Interviewer: The target is a HAD hydrolase-like protein from a Planctomycetota bacterium.

Its sequence: MASAIIIDIADVLTDEERNDQEAIALVRQIVATAGQRVSEEALRKAETFAINSFAPSPFEAMIFKLVNRDTTMALRCISAFRKNFNPTTNLRKDAGDILQACKQRGWRIATASRLSDEQSGALERARILQMIDVAGPPGAMKIELPDPRVLEFLVGTLGATPGDCIMLGTRLDNNIRPANMIRMTTIHLQQGRHGKHQLPRDLKDVPDYEAPDVQALLHVLPTVV

The starting minibinder: MTKAELPFVPKKELREILKFFLEQRPEIPKYATNTVLFLLLDDLPEEEFQRVIKEFREWKAKQ

Co-folded model of the target and the binder:
Amino acid sequence: MASAIIIDIADVLTDEERNDQEAIALVRQIVATAGQRVSEEALRKAETFAINSFAPSPFEAMIFKLVNRDTTMALRCISAFRKNFNPTTNLRKDAGDILQACKQRGWRIATASRLSDEQSGALERARILQMIDVAGPPGAMKIELPDPRVLEFLVGTLGATPGDCIMLGTRLDNNIRPANMIRMTTIHLQQGRHGKHQLPRDLKDVPDYEAPDVQALLHVLPTVV
Amino acid sequence: MTKAELPFVPKKELREILKFFLEQRPEIPKYATNTVLFLLLDDLPEEEFQRVIKEFREWKAKQ
């Protein structure tokens, strides 16, 4: 019987759609300035490639694909992308419903990563910050997902074992796979660019539970054993 | 380690592999990002990838 849950932030508690649309538009603009005119089809193929590359930075992978693997041109475009991409926190209106459903199961709650000041502020203004018992690993730890030791640390901090702890996330590479490696229960929320489009590479990427959106997730959470 | 497994190594180990790869390839700019290095390594034929990984492991064992 589960006693704790680790929740990824992006596209679970936050809505990343605007940030993603702005990033893709910026990628298109930067690549076009470098002399590569980009059709909608090329853009979609590059995004699919990026999502399924499991590369450290999907938008940089998208750039590399769009410039036909020209390393010098890619690095110039990536530098421009990094200077000009300014993501913001967009808290989902149903984030509180997700946290409340977890609390109704009696689960202690951790986030999979540290909360930025902007994220903490948004959660505080929505009066749901206090539902989170552990806000990610300490910054000094210097271990990041998909390293399963991040999850081992959080499980221990929650006073659980991996077998009693759930990983809820949208990313097969960063969330589902490392949780499966340490035998946690896994819930894949198929929301956002990764949740909707990322494909498993092997059995470690296959979740125990799936939900196509938050409404479905709210029906799944009461059933998790 | 196969190319399919590369994305799932711990990030510290991945950074070490990518840095080692960069140091072996003078044609790659020194300011290459980890994503570019990752994709260049992933582009290698499987046999060449295996040689890079073997050399990395041998180098690391001597440290």

Designer: Every structure and outcome here is computed, not measured in an assay.

Interviewer: The first mutant is Thr33→Gln + Phe38→Tyr. What do those binder residues touch?

Designer: Loop residue Thr33 hydrogen-bonds to target Glu60 and touches target Arg82, while Phe38, in helix 3, rests on target Phe54, Ala55 and Pro56. Predicted affinity is far lower, with no reliable binding pose. Either larger side chain might crowd its site.

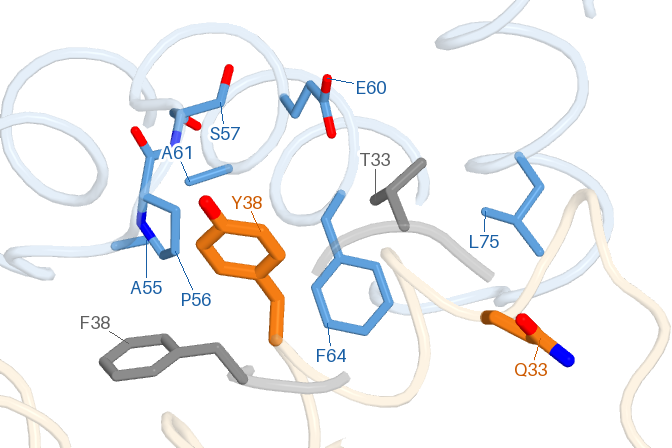
Thr33→Gln + Phe38→Tyr overlaid on the parent pose, with old side chains gray, new ones orange and target residues, including Pro56 and Glu60, blue. Dashes in these pictures mark polar contacts in a single prediction; the description keeps to bonds found in a majority of the models.

Interviewer: What about Ala4→Tyr + Thr35→Gln?

Designer: Ala4, in helix 1, grazes target Arg201. Thr35, in helix 3, sits against target Ser57, Glu60 and Ala61, hydrogen-bonding to the serine's backbone. The modelled interface deteriorates sharply and the pose becomes uncertain. Glutamine may be too long for that bond, though tyrosine could also contribute.

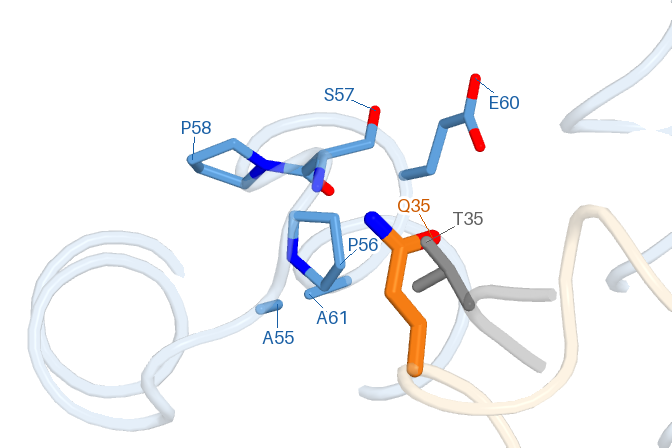
Thr35→Gln beside target Ser57, Glu60 and Ala61.

Interviewer: And Phe8→Ser alone?

Designer: Phe8, in helix 1, lies against target Phe54, Asp173, Arg177 and Arg201. This mutant has much lower predicted affinity and no dependable pose, suggesting that the ring's packing matters in this parent sequence.

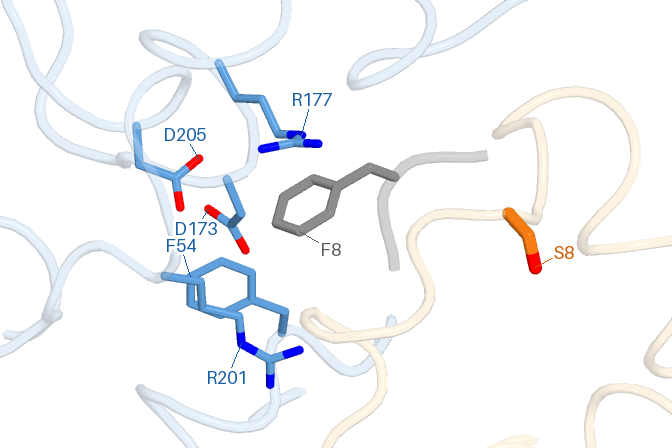
Phe8→Ser overlaid on the parent pose, near target Phe54, Arg177 and Arg201.

Interviewer: How does Arg15→Val + Asp43→Leu fare?

Designer: Arg15, in helix 2, forms a salt bridge with target Glu144, and Asp43, in helix 3, forms one with target Arg69. The modelled interface deteriorates severely, leaving the binder's placement unclear. Uncharged side chains cannot keep those bridges, and either loss could be responsible.

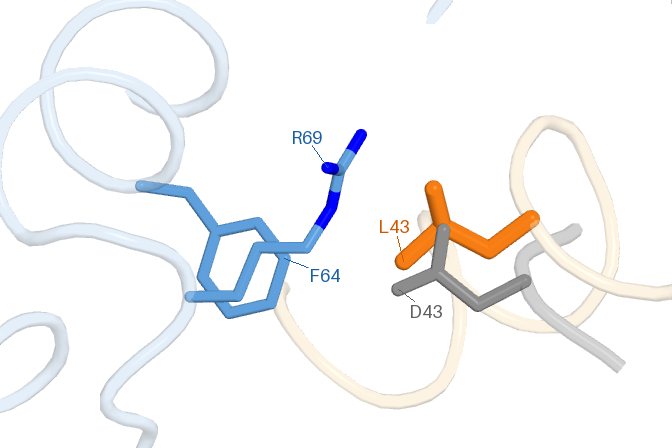
Asp43→Leu overlaid on the parent pose, near target Phe64 and Arg69.

Interviewer: What happens with Thr35→Gly?

Designer: This is the threonine bonded to target Ser57. Predicted affinity is far lower, and no trustworthy pose emerges. Glycine offers neither hydroxyl nor methyl and can loosen a helix, so the cost may involve both contact and shape.

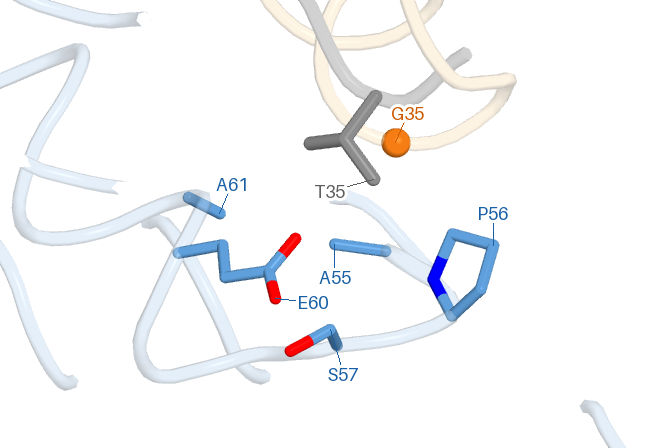
Thr35→Gly beside target Ser57, Glu60 and Ala61.

Interviewer: And Phe8→Asn + Gln50→Lys?

Designer: Phe8 covers the patch around target Phe54, whereas Gln50, in helix 4, has no lasting target contact. The modelled interface deteriorates greatly, without a settled pose. Losing the ring seems the likelier cause, though the edits are not separated.

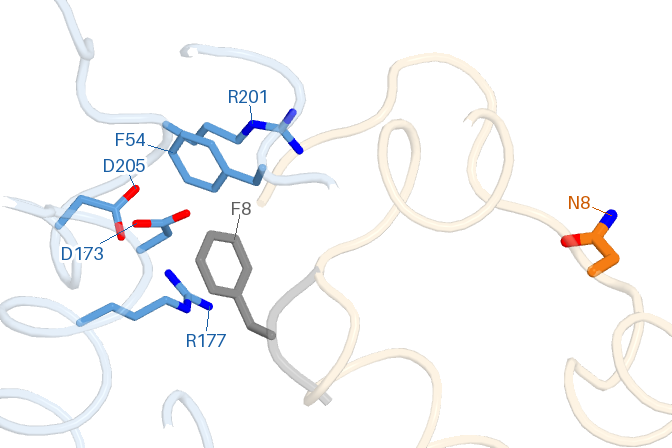
Phe8→Asn overlaid on the parent pose, near target Phe54, Asp173 and Arg177.

Interviewer: What does Lys11→Phe + Leu39→Lys do?

Designer: Lys11, in helix 2, pairs with target Glu144 and lies along target Leu145 and Pro146. Leu39, in helix 3, nestles among target Phe49, Ala61 and Phe64. Predicted affinity ends up much lower, with the pose unresolved. Removing a salt bridge or pushing a charge into a hydrophobic patch could each explain it.

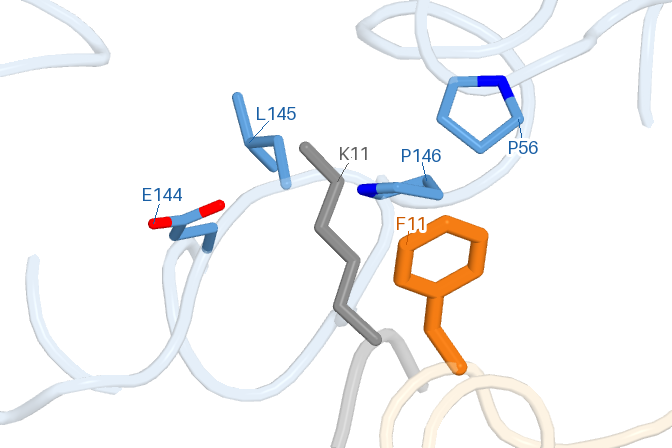
Lys11→Phe overlaid on the parent pose, near target Glu144, Leu145 and Pro146.

Interviewer: What about Tyr31→Asn?

Designer: Loop residue Tyr31 leans on target Leu75. The modelled interface improves, and this mutant becomes the parent sequence. Asn31 only brushes that leucine, and binder Ala32 loses its contact with it, so the contacts do not explain the gain. Asparagine may suit the loop's backbone shape.

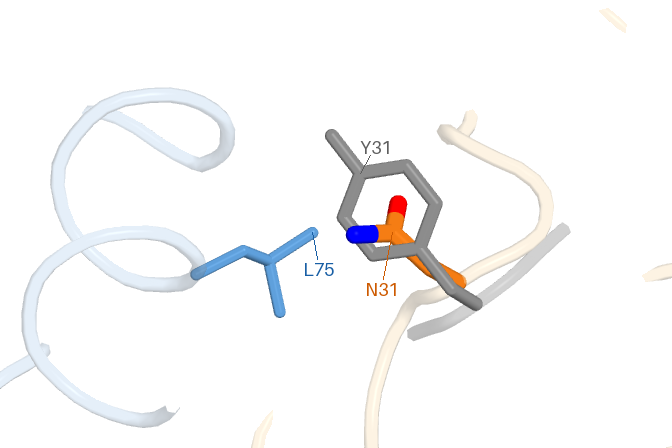
Tyr31→Asn beside target Leu75.

Interviewer: From there, how does Pro7→Ile + Asn31→Leu fare?

Designer: Pro7, in helix 1, rests on target Phe54, and Asn31 skims target Leu75. Predicted affinity is far lower than the new parent's, with no reliable pose. Proline's rigid ring or asparagine's backbone preferences may matter more than extra hydrophobic surface.

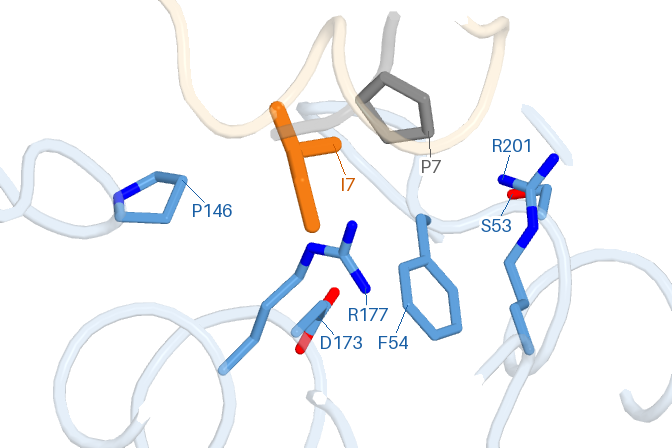
Pro7→Ile near target Ser53, Phe54 and Pro146.

Interviewer: And Val36→Leu + Leu40→Tyr?

Designer: Both sit in helix 3 against target Phe64, and Val36 also meets target Leu75. The modelled interface deteriorates sharply. Leu36 additionally reaches target Ala74 and Ile78, and Tyr40 hydrogen-bonds to target Thr71, but binder Thr33 loses target Arg82. Despite the added contacts, the bulk may disturb how the helix sits.

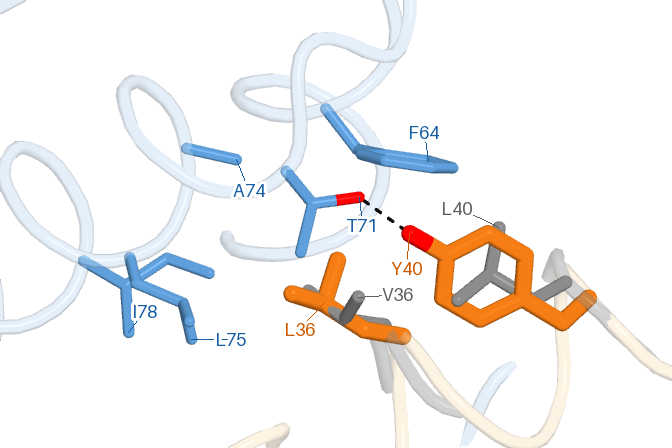
Val36→Leu + Leu40→Tyr beside target Phe64, Thr71, Leu75 and Ile78.

Interviewer: What happens with Pro10→Arg + Thr33→Glu?

Designer: Loop residue Pro10 touches target Asp147, and Thr33 bonds to target Glu60. Predicted affinity is much lower. Glu33 gains a salt bridge with target Arg82 but loses that hydrogen bond, while Arg10 lands beside target Arg149. Binder Thr35 and Val36 also lose some packing. Repulsion between Arg10 and Arg149, or the lost contacts, may outweigh the new bridge.

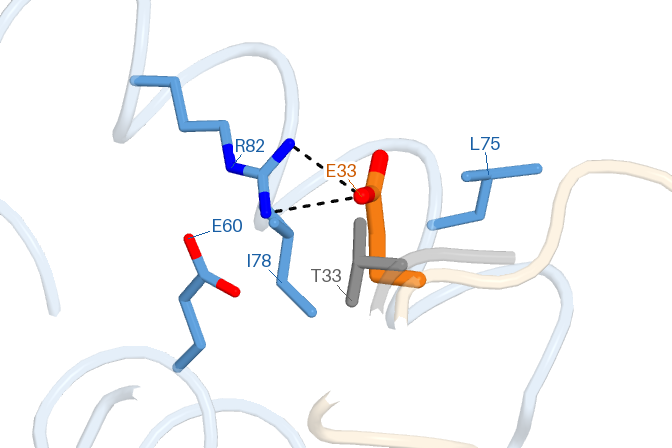
Thr33→Glu among target Glu60, Leu75, Ile78 and Arg82.

Interviewer: What about Pro29→Ser + Thr33→Tyr?

Designer: In the loop, Pro29 lies on target Thr71 and Leu75, and Thr33 meets target Glu60 and Arg82. The modelled interface deteriorates heavily, and the pose is uncertain. Serine may slacken the loop, or tyrosine may be unable to reproduce threonine's hydrogen bond.

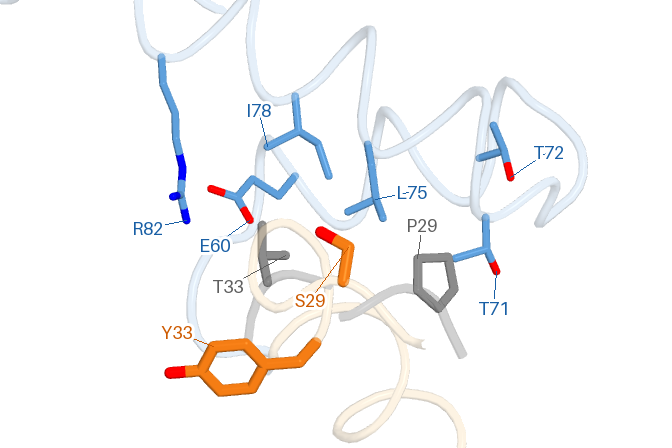
Pro29→Ser + Thr33→Tyr overlaid on the parent pose, near target Glu60, Thr71, Leu75 and Arg82.

Interviewer: And Phe8→Leu + Thr33→Tyr?

Designer: Phe8 still contacts target Phe54 and its charged neighbours, and Thr33 still holds target Glu60. Far lower predicted affinity follows, with no dependable pose. Every mutant replacing Thr33 fares poorly, which suggests it matters, but each carries a second edit.

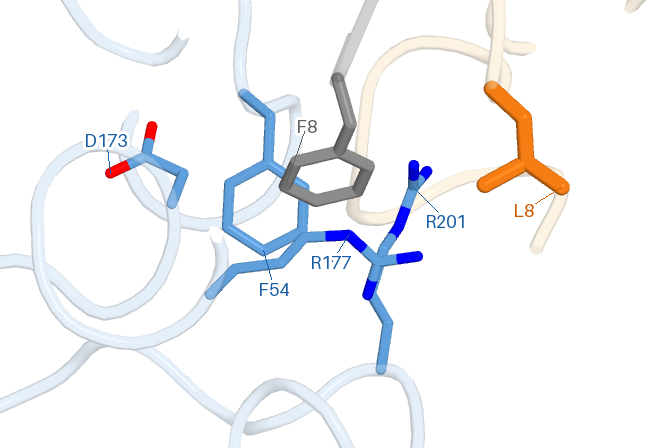
Phe8→Leu overlaid on the parent pose, near target Phe54, Arg177 and Arg201.

Interviewer: How does Phe8→Ser + Asn34→Glu fare?

Designer: Phe8 has those same partners, and Asn34, in helix 3, just reaches target Pro56. Predicted affinity is higher, and both edits join the parent sequence. Ser8 touches target Met181, while Glu34 has no persistent partner, so the contacts offer little explanation. Since Phe8→Ser alone is very costly in the starting design, its effect apparently depends on context, here Asn31, Glu34 or both.

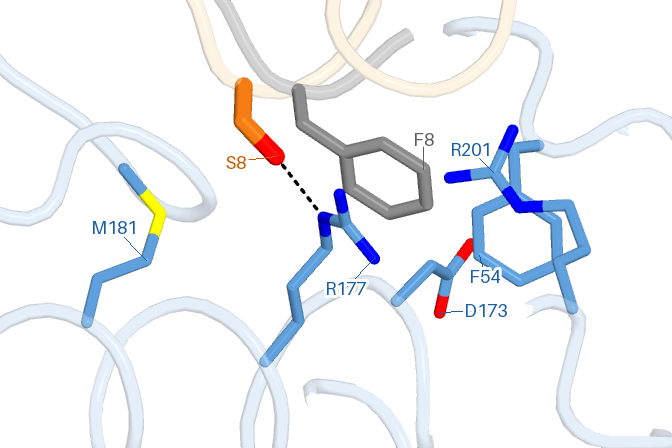
Phe8→Ser near target Phe54, Arg177 and Met181.

Interviewer: What does Asp42→Met + Glu55→Gln do?

Designer: Neither Asp42, in helix 3, nor Glu55, in helix 4, consistently touches the target. The modelled interface improves, and both edits are kept. The new residues make no stable contact either, while binder Pro10 picks up target Asp147 and binder Ser8 leaves target Met181. Any benefit is probably indirect, perhaps from removing negative charge.

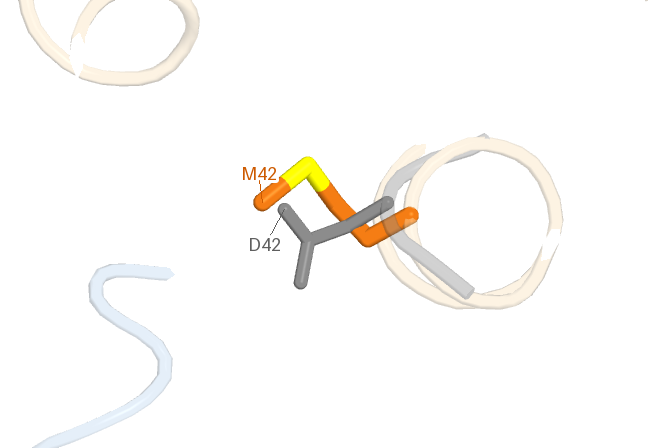
Asp42→Met, with no target residue near enough to be drawn.

Interviewer: Which design is best overall?

Designer: The one carrying Phe8→Ser + Tyr31→Asn + Asn34→Glu + Asp42→Met + Glu55→Gln. Its predicted affinity is far higher than the starting design's. In its confidently modelled interface, Ser8 hydrogen-bonds to target Arg177, and binder Ala4 makes a backbone hydrogen bond to target Arg201.

Its sequence: MTKAELPSVPKKELREILKFFLEQRPEIPKNATETVLFLLLMDLPEEEFQRVIKQFREWKAKQ

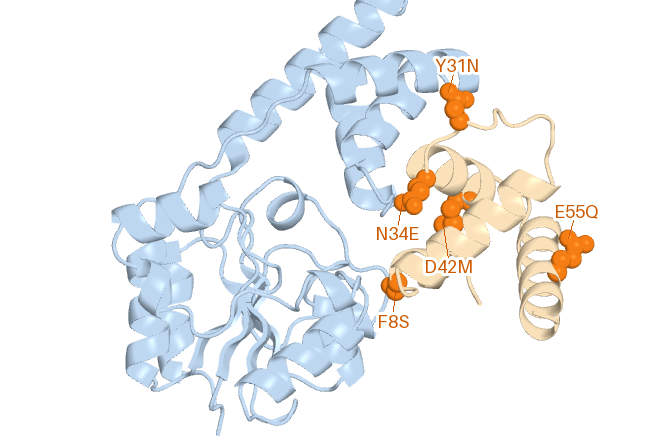
The whole final complex, with the target pale blue, the binder pale orange and side chains that differ from the start as orange spheres.

Interviewer: So what does this target want from a binder?

Designer: The predictions favor a closely fitting hydrophobic face on binder helix 3, with Val36, Leu39 and Leu40 around target Phe64, and Phe38 on target Phe54 to Pro56. Beside it, they favor small hydroxyl side chains, with Thr35 bonding to target Ser57 and Thr33 to target Glu60. Binder Pro7, Pro10 and Pro29 add packing, Lys11 and Arg15 complement target Glu144, and Asp43 pairs with target Arg69. Of these, only Thr35 is tested alone.

They disfavor mutants that enlarge the central side chains, put charge in the hydrophobic patch, bring like charges together or remove salt bridges. The predicted gains leave that core intact, with asparagine at binder position 31, edits at positions making little contact, and serine at position 8 only in the company of other edits.